The binder covers a patch of strands and flanking loops on a DUF1566 domain-containing protein from Aequorivita, a surface that mixes acidic side chains, hydrophobic spots and exposed backbone. The binder is a 124-residue nanobody that starts out making contact mainly through its CDR2 and CDR3 loops. All structures and binding outcomes here are computed rather than measured.

Target sequence: MKNNFIKTSILLLSLTFFTNSSFAQNDCFKIGDEYQGGIIFYIDQTGEHGLIAAPSDEPGFAIYGCLGNTSPIADNSEIGSGDSNTQGIVNYCEEEGIAARLCSDLSLNGYSDWFLPSINELEMLYLNRNAVGGFDNTETSAYISSTEARPAPAYYRSWAYDFGSPQLIPYTRKVVSQKDNTFKVRAIRKF

Starting nanobody: QVQLVESGGGLVQAGGSLRLSCAASRRTLNKFPVAWFRQAPGKEREFVAKISQLGYYITYGDSVKGRFTISRDNAEYLVYLQMDSLKPEDTAVYYCAAARFYYGENGEEYYNYWGQGTQVTVSS

Structure prediction before any mutation:
């Protein structure tokens, strides 16, 4: 049944919109499914909850902002923390055009609970980028997270994720940058 | 391909001033954090100054702090190094470098694109 459902559902999903009705008893969420306004890219251990990516990036580029804050407002890196990080940023920072505010203000596909991913949520997005699609695929592609980076004693850096071709040594895709540098933004939400 | 070009180098008497400029091919320098490095004869390349992409964060090497000023004009796609109160010890080839990310570190390994360099010579 699952194999037959997968083959049939994949074909039908390419041509139709999803509704919440009429799945077979053995249906499971899958990475790449269209669901609740976006595309599933993370499913938790229960199989019932996870994360949904907006189908496309926010237009243009945005900064983290809030340069030089004296205490942490959004320093959680864990999967599940992007929404609280986003709220921390927008509640604290009045700066215009910041990435967290673009996500918090977003109304898309009937939903308004979009948020900026934490660095580990952004890593999951990268790992599933082909199933999600619509990312900047150039060699300089990079995306901003909601997670502050913390070298004491200053709070002027943020975590970003390199989607392009890492050229620095040591090679890591998680990178630290100043809060006034611009990056691409992909909003996500919980289900 | 991003290519960087420095200009404004030359010979100057001690106590004098020079202004270096850095541009990137296709007018793209506004996309990047930028740093200046220098290399004197027989020495390793040394960090001079850096500026974040929007210009809000600036860092100087200890030997030039108070004498050199880095700035940028993103509308013209240029970065400058104003060098005042020059000393013979400032004699070096000066390089501009651009990074995809601003790591907060000063090491040259954090910079992806480099110019060919411009000679600055300070006579006593």
């Amino acid at each position: 049944m699952k194999n037959n459902f997968i083959k049939t559902s994949i074909l039908l999903l390419s041509l139709t919109f999803f509704t919440n009705s009429s799945f077979a008893q053995n249906d499971c969420f899958k990475i790449g499914d269209e669901y609740q306004g976006g595309i599933i890219f993370y499913i938790d251990q229960t199989g019932e909850h996870g994360l949904i990516a907006a189908p496309s990036d926010e237009p243009g580029f945005a900064i983290y902002g809030c340069l030089g804050n004296t205490s942490p407002i959004a320093d959680n890196s864990e999967i599940g923390s992007g929404d609280s990080n986003t709220q921390g940023i927008v509640n604290y920072c009045e700066e215009e055009g910041i990435a967290a505010r673009l996500c918090s203000d977003l109304s898309l596909n009937g939903y308004s609970d979009w948020f900026l991913p934490s660095i580990n949520e952004l890593e999951m997005l990268y790992l599933n980028r082909n199933a999600v699609g619509g990312f900047d695929n150039t060699e300089t592609s990079a995306y901003i997270s909601s997670t502050e980076a913390r070298p004491a004693p200053a709070y002027y850096r943020s975590w970003a994720y390199d989607f392009g071709s890492p050229q620095l040594i040591p090679y890591t895709r998680k990178v630290v940058s100043q809060k006034d540098n611009t990056f691409k933004v992909r909003a996500i939400r919980k289900f | 391909q991003v290519q960087l070009v420095e200009s404004g180098g030359g010979l100057v008497q001690a106590g004098g001033s020079l202004r270096l400029s850095c541009a990137a091919s296709r007018r793209t320098l506004n996309k990047f954090p930028v740093a200046w490095f220098r290399q004197a004869p027989g020495k390793e390349r040394e960090f001079v100054a850096k500026i974040s992409q929007l210009g809000y964060y600036i860092t100087y090497g200890d030997s030039v702090k108070g004498r050199f000023t880095i700035s940028r004009d993103n509308a013209e796609y240029l970065v400058y190094l104003q060098m005042d109160s020059l000393k013979p010890e400032d004699t070096a080839v000066y390089y501009c470098a651009a990074a995809r990310f601003y790591y907060g570190e000063n090491g040259e390994e954090y910079y992806n694109y480099w110019g060919q360099g411009t000679q600055v010579t300070v006579s006593s």

Numbering runs sequentially along each chain, with no antibody scheme, and residues belong to the binder unless marked as the target's. Each candidate is built from the parent sequence, the best design so far, and compared with it.

## Candidate 1

R100 forms a salt bridge with target D162 and hydrogen-bonds to nearby backbone, Y102 pairs its backbone with target Q178, and Y110 has no steady contact. What do R100N, Y102R and Y110S do to affinity?

Prediction: They lower it sharply. No reliable pose emerges. Losing the arginine's charge and reach is a plausible cause, though the changes cannot be separated.

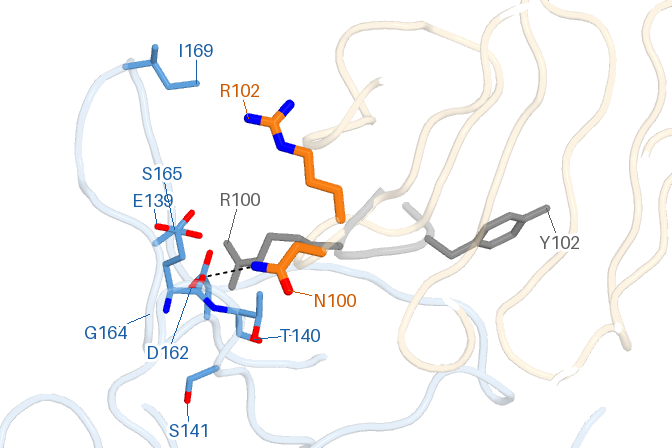
R100N and Y102R near target E139, T140 and D162, with old side chains gray, new ones orange and target residues blue. In every panel, a dashed line is a polar contact in that particular model; the discussion ignores those that don't recur across predictions.

## Candidate 2

S52 hydrogen-bonds to target D180, Y56 lies against target L67 and D180, and N112 grazes target Q167 and L168. With S52D, Y56R and N112R, is the binder better, worse or equivalent?

Prediction: Much worse. The nanobody cannot be placed with confidence. One suspect is S52D, which brings a negative charge beside the target's acidic D180.

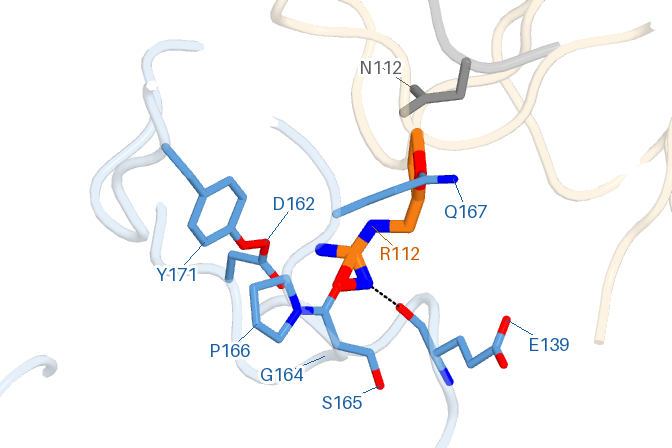
N112R beside target E139, P166 and Q167.

## Candidate 3

S52 and Y56 both engage target D180, while G104 brushes target R157. Do S52D, Y56H and G104T undermine what the parent sequence does well?

Prediction: Yes, severely. The binding mode is uncertain. A second failure containing S52D fits charge repulsion, without proving it.

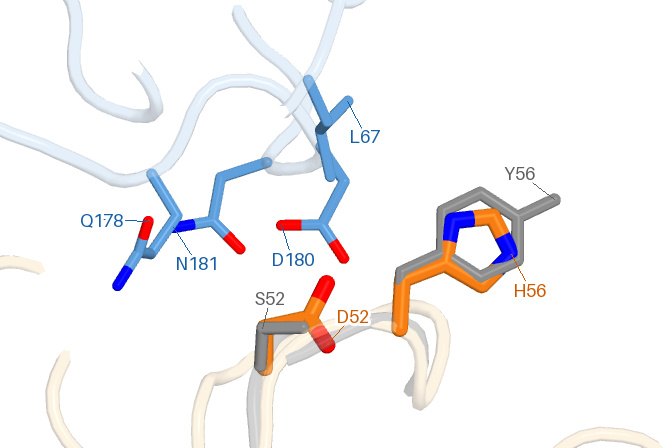
S52D and Y56H, laid onto the parent's pose, near target L67 and D180.

## Candidate 4

Q53 hydrogen-bonds to target N181 and T182. Y103 lightly touches target V175 and V176, as N112 does target Q167 and L168. Do Q53R, Y103L and N112I strengthen the binder's hold?

Prediction: No, binding gets far weaker. No convincing complex forms, perhaps because arginine cannot reproduce the way glutamine's side chain both donates and accepts hydrogen bonds.

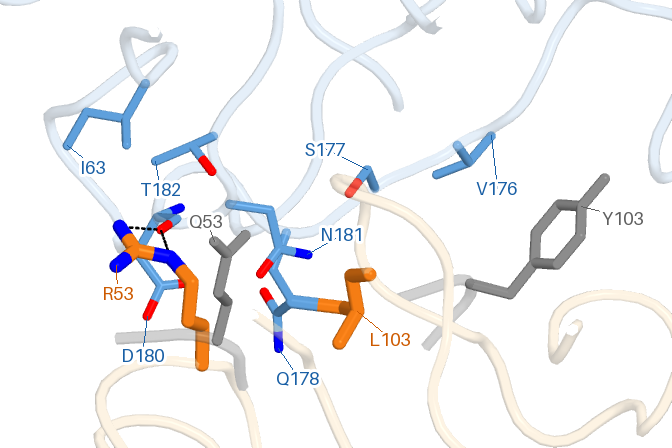
Q53R and Y103L with target V176, N181 and T182.

## Candidate 5

P33 in CDR1 skims target N181. Y56 and Y57 share target L67, and Y57 also meets target Y156 and Q178. Would P33F, Y56K and Y57H tighten or loosen the grip?

Prediction: Loosen it greatly. The pose is unresolved, so the contacts cannot say whether the added bulk at 33 or the lost tyrosines matter more.

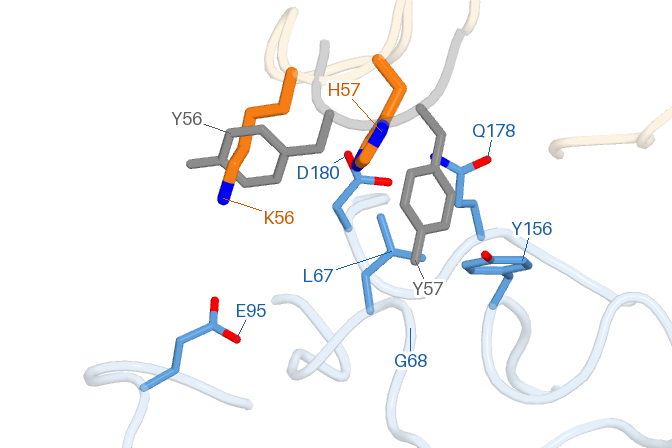
Y56K and Y57H near target L67, E95, Y156 and Q178.

## Candidate 6

K31 in CDR1 has no steady partner, Y102 makes backbone hydrogen bonds to target S177 and Q178, and N112 sits at the rim by target L168. How does the candidate with K31M, Y102S and N112L stack up against the parent sequence?

Prediction: Ahead of it. M31 settles against target F61. S102 still touches target Q178, though the backbone pairing is gone, and L112 only grazes target E139 and L168. S52 gains contact with target Q178 while Y57 leaves target L67. Methionine suits an aromatic neighbour and may explain the gain, but no change is tested alone. All three carry forward.

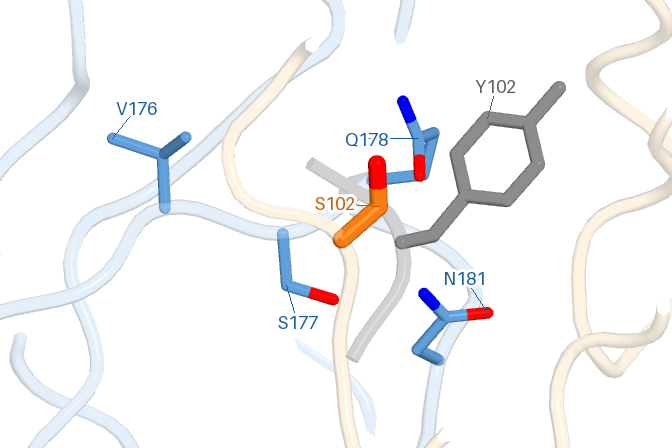
Y102S beside target V176, S177 and Q178.

## Candidate 7

Y56 rests on target L67 and D180, and its backbone hydrogen-bonds to the latter. What does Y56R alone do to affinity?

Prediction: It raises it. R56 keeps the contacts with target D180 and trades packing against target L67 for a salt bridge with target E95, the likely source of the gain. This suggests that candidate 2 fails through its other changes or its different background. Y56R joins the parent sequence.

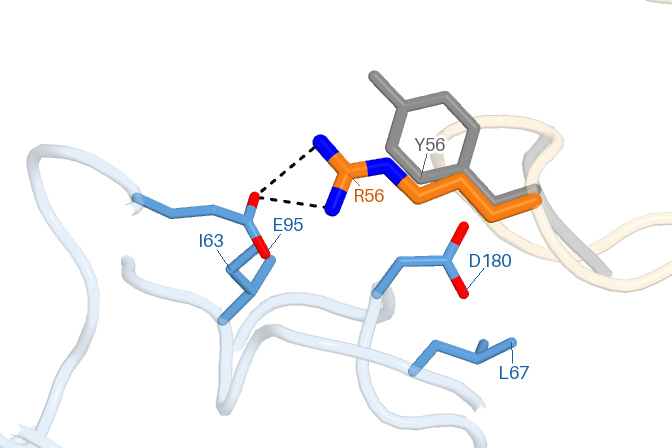
Y56R among target I63, L67, E95 and D180.

## Candidate 8

G55 in CDR2 hydrogen-bonds through its backbone to target D180. Does G55K make a better, worse or equivalent binder?

Prediction: A far worse binder. K55 loses that bond and finds no steady partner, although F32 picks up target T140. Glycine allows backbone angles that other residues resist, and this loop may need them.

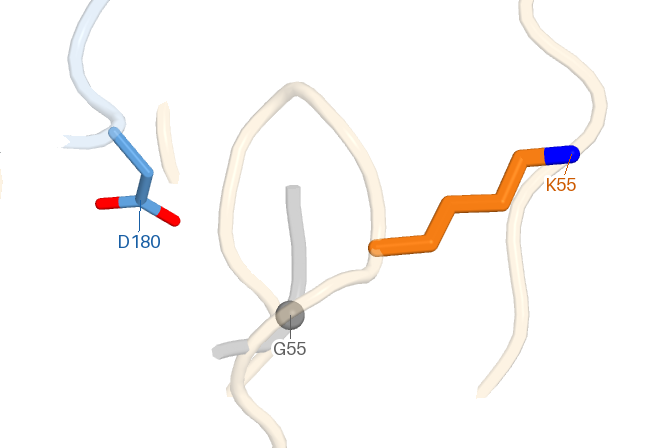
G55K next to target D180.

## Candidate 9

S52 hydrogen-bonds to target D180, R56 pairs with target E95, and F101 nestles against target A142 and F183. Do S52N, R56Q and F101H undermine the parent's binding?

Prediction: Yes, badly. No dependable pose is found. Glutamine cannot keep a salt bridge and histidine is rather polar for a hydrophobic patch, so either could contribute.

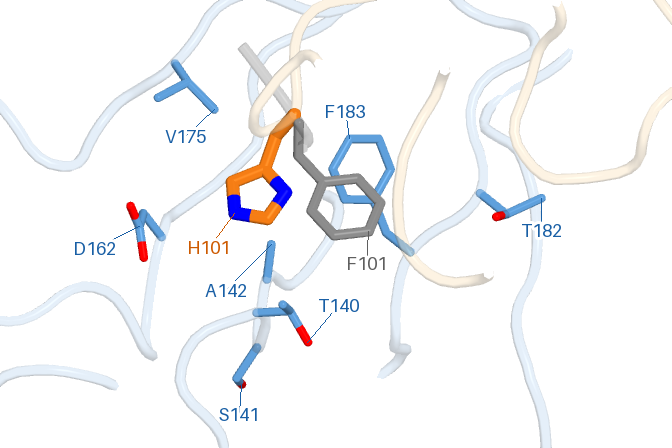
F101H near target A142, V175 and F183.

## Candidate 10

S52 and G55 both hydrogen-bond to target D180, and Y113 just reaches target T140. Do S52A, G55Y and Y113G strengthen the hold?

Prediction: No, it weakens greatly. The nanobody's placement becomes uncertain. Given G55K, losing the glycine may be enough, though alanine also removes the hydroxyl at 52.

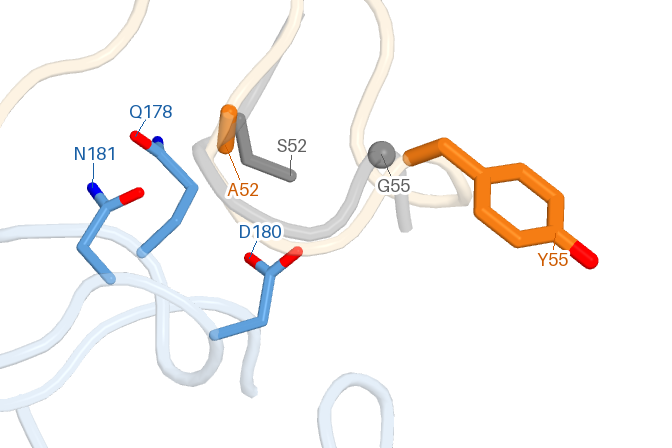
S52A and G55Y, laid onto the parent's pose, by target Q178, D180 and N181.

## Candidate 11

Y57 leans on target Y156 and Q178, F101 on target A142 and F183, and the backbone of S102 bonds to target S177. Would Y57I, F101Y and S102Y tighten or loosen the grip?

Prediction: Tighten it. The pose shifts. I57 meets target L67, and Y101 spreads across target L168, I169, V175, S177 and F183. The restored Y102 lies along target R157 and V176 to Q178, pairing backbones with target V176 and hydrogen-bonding to target Q178. S52 gives up its bond to target D180. Broader aromatic coverage of the strands probably outweighs that loss, but the credit belongs to the set. All three changes carry forward.

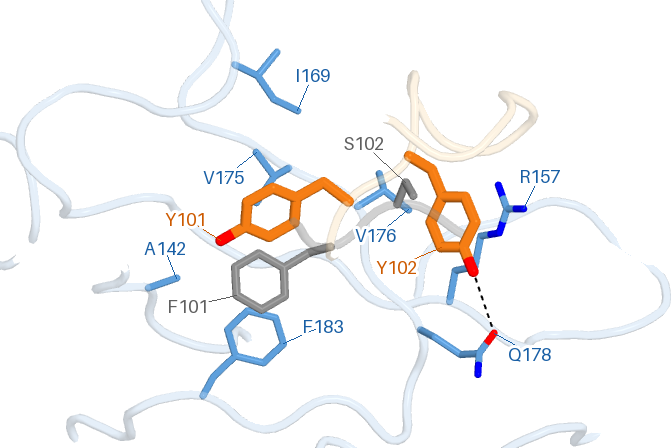
F101Y and S102Y, with the parent laid onto the candidate's pose, near target R157, V175, V176 and F183.

## Candidate 12

M31 touches target F61, and Y101 covers the hydrophobic patch around target V175. In the parent's pose, E105 hydrogen-bonds to target R150, R157 and W159. Where do M31F, Y101V and E105R leave binding relative to the parent sequence?

Prediction: Far behind it. There is no trustworthy pose. Valine probably covers too little of the patch, and E105R puts a positive charge near the target's arginines.

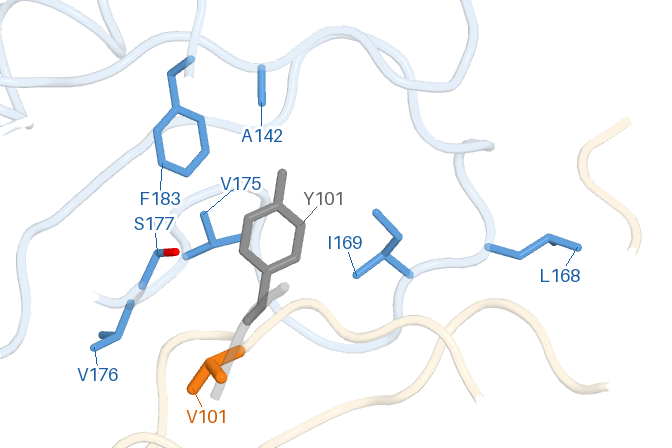
Y101V among target L168, I169, V175 and F183.

## Candidate 13

Q53 hydrogen-bonds to target T182, E105 reaches target R150 and W159, and L112 now rests against target L168. What do Q53Y, E105D and L112A do to affinity?

Prediction: They lower it steeply. The complex is poorly defined. Tyrosine may fit the polar site badly, while the shorter side chains may fall short of their partners.

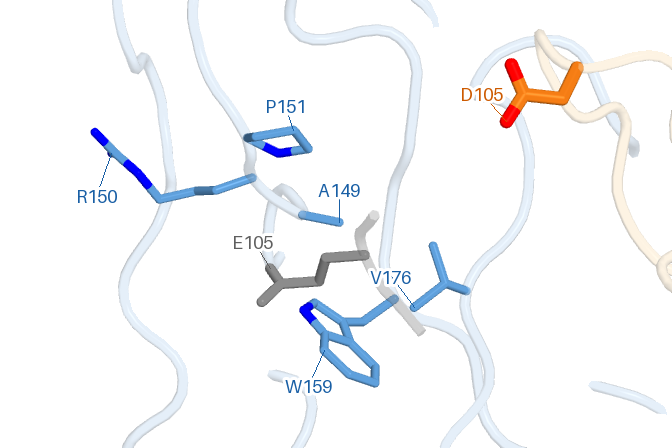
E105D, laid onto the parent's pose, near target A149, R150 and W159.

## Candidate 14

S52 now only brushes target Q178 and D180, L54 contacts target T182, and Y102 lines the strand around target V176. Is the binder better, worse or equivalent with S52D, L54Y and Y102K?

Prediction: Much worse. No clear binding mode remains. Like charges may be responsible, with aspartate near target D180 and lysine near target R157.

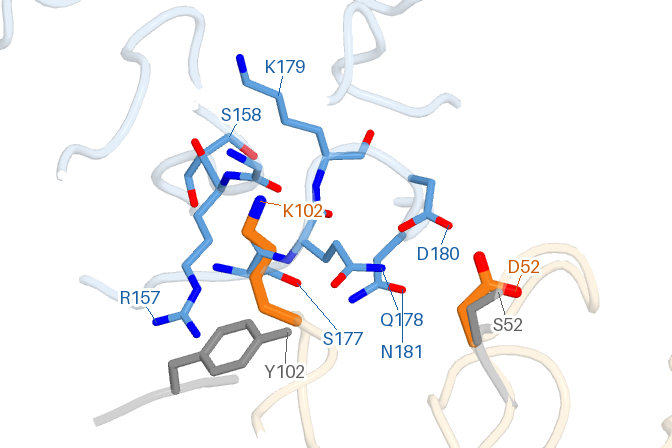
Y102K and S52D, laid onto the parent's pose, with target R157, Q178 and D180.

## Candidate 15

R100 hydrogen-bonds to the backbone of target T140 and T182, Y102 bonds to target V176 and Q178, and Y110 covers target I169. Do R100L, Y102E and Y110V undermine this arrangement?

Prediction: Yes, binding suffers heavily. The nanobody finds no settled position. Leucine cannot make arginine's side-chain hydrogen bonds, and removing both rings probably costs packing as well.

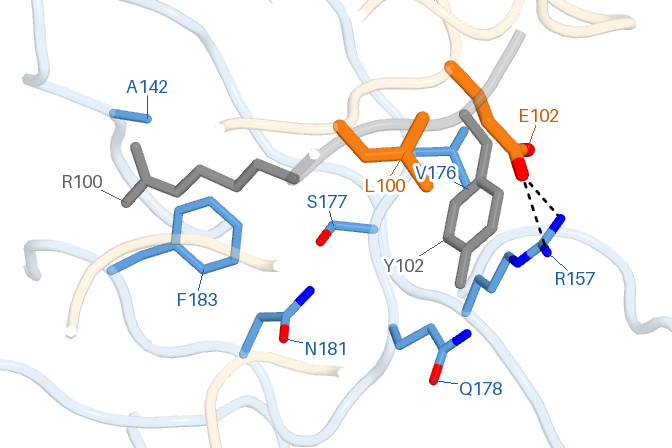
R100L and Y102E near target R157, S177, N181 and F183.

## Candidate 16

Y101 sits against target L168, I169, V175, S177 and F183. Does Y101G strengthen the hold on the target?

Prediction: No, binding gets far weaker. G101 scarcely reaches target V176 and S177, the pose shifts, and R100 loses its bonds to target N181 and T182. New CDR2 contacts with target Q178 and D180 do not compensate. The ring appears both to cover the hydrophobic patch and to position its neighbours.

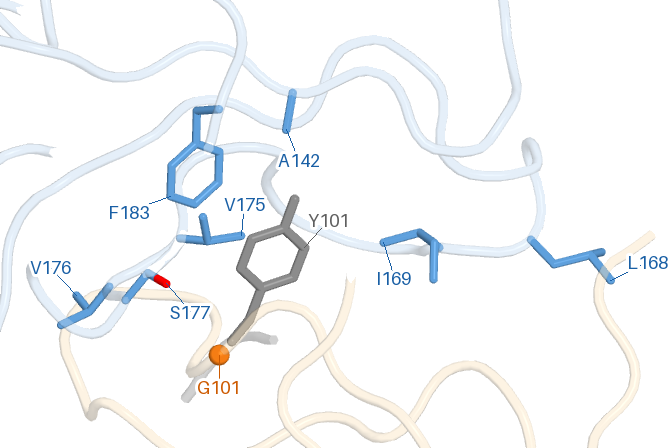
Y101G with target L168, I169, V175 and F183.

## Candidate 17

Y102 hydrogen-bonds to target Q178, E105 to target W159 and the backbone of target R150, and Y113 to target E139. Would Y102F, E105D and Y113W tighten or loosen the grip?

Prediction: Loosen it. F102 keeps its packing and backbone pairing, D105 still touches target R150 and R157, and W113 moves against target L168. However, the side-chain hydrogen bonds just named all disappear. Their loss likely explains the decline, while the surviving contacts may keep it from being severe.

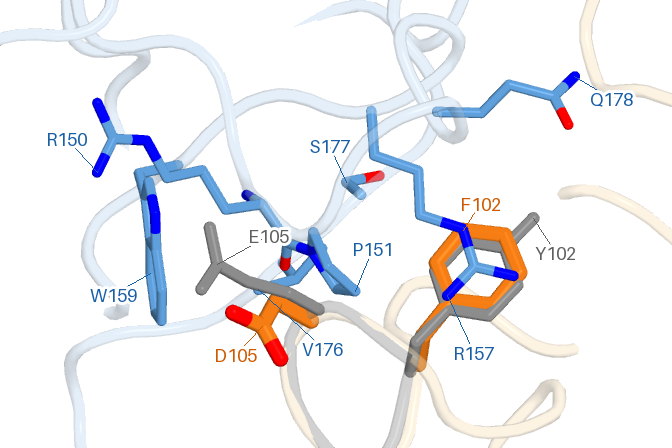
Y102F and E105D near target R150, R157, W159 and Q178.

## Candidate 18

L54 in CDR2 presses against target T182. How does L54G compare with the parent sequence on binding?

Prediction: Far behind it. No credible pose survives. That modest contact hardly explains so large a loss, but a second glycine beside G55 may leave the loop too flexible.

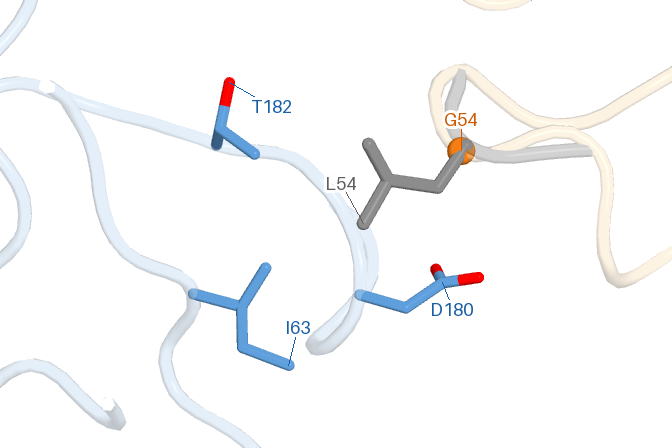
L54G, laid onto the parent's pose, near target I63, D180 and T182.

## What the target wants

The best design is candidate 11, predicted to bind far better than the start. It carries K31M, Y56R, Y57I, F101Y and N112L, with position 102 back at its original tyrosine.

Final nanobody: QVQLVESGGGLVQAGGSLRLSCAASRRTLNMFPVAWFRQAPGKEREFVAKISQLGRIITYGDSVKGRFTISRDNAEYLVYLQMDSLKPEDTAVYYCAAARYYYGENGEEYYLYWGQGTQVTVSS

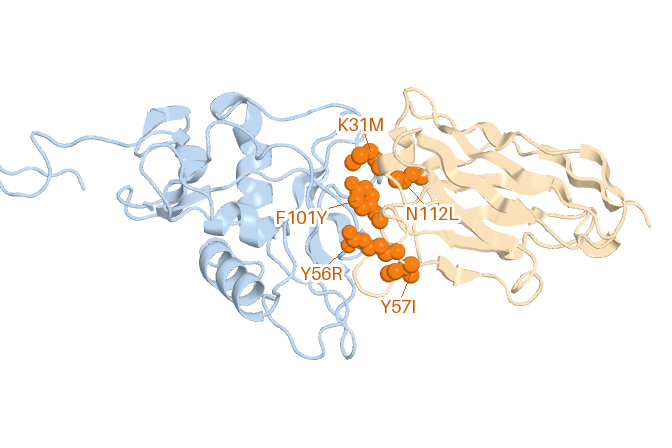
The whole final complex, with the target pale blue, the binder pale orange and side chains that differ from the start as orange spheres.

The predictions favor an aromatic centre in CDR3: a large ring at 101 over target L168, I169, V175 and F183, and tyrosine at 102 along the target's V176 to Q178 strand. On either side they favor long polar side chains, with R100 reaching the target's backbone and E105 reaching target R150 and W159. In CDR2 they favor glutamine at 53 for hydrogen bonds, leucine at 54, glycine at 55 and arginine at 56 facing target E95. At the rim, hydrophobic M31, I57 and L112 meet target F61, L67 and L168, respectively.

The evidence is clearest at 54, 55, 56 and 101, where single changes isolate the effect; the rest is inferred from grouped changes and modelled contacts. The predictions argue against stripping the side chain from 54 or 101 and against replacing G55 with a bulky residue. More tentatively, they disfavor aspartate at 52 beside target D180, charged residues at 102, and shortening E105 or reversing its charge.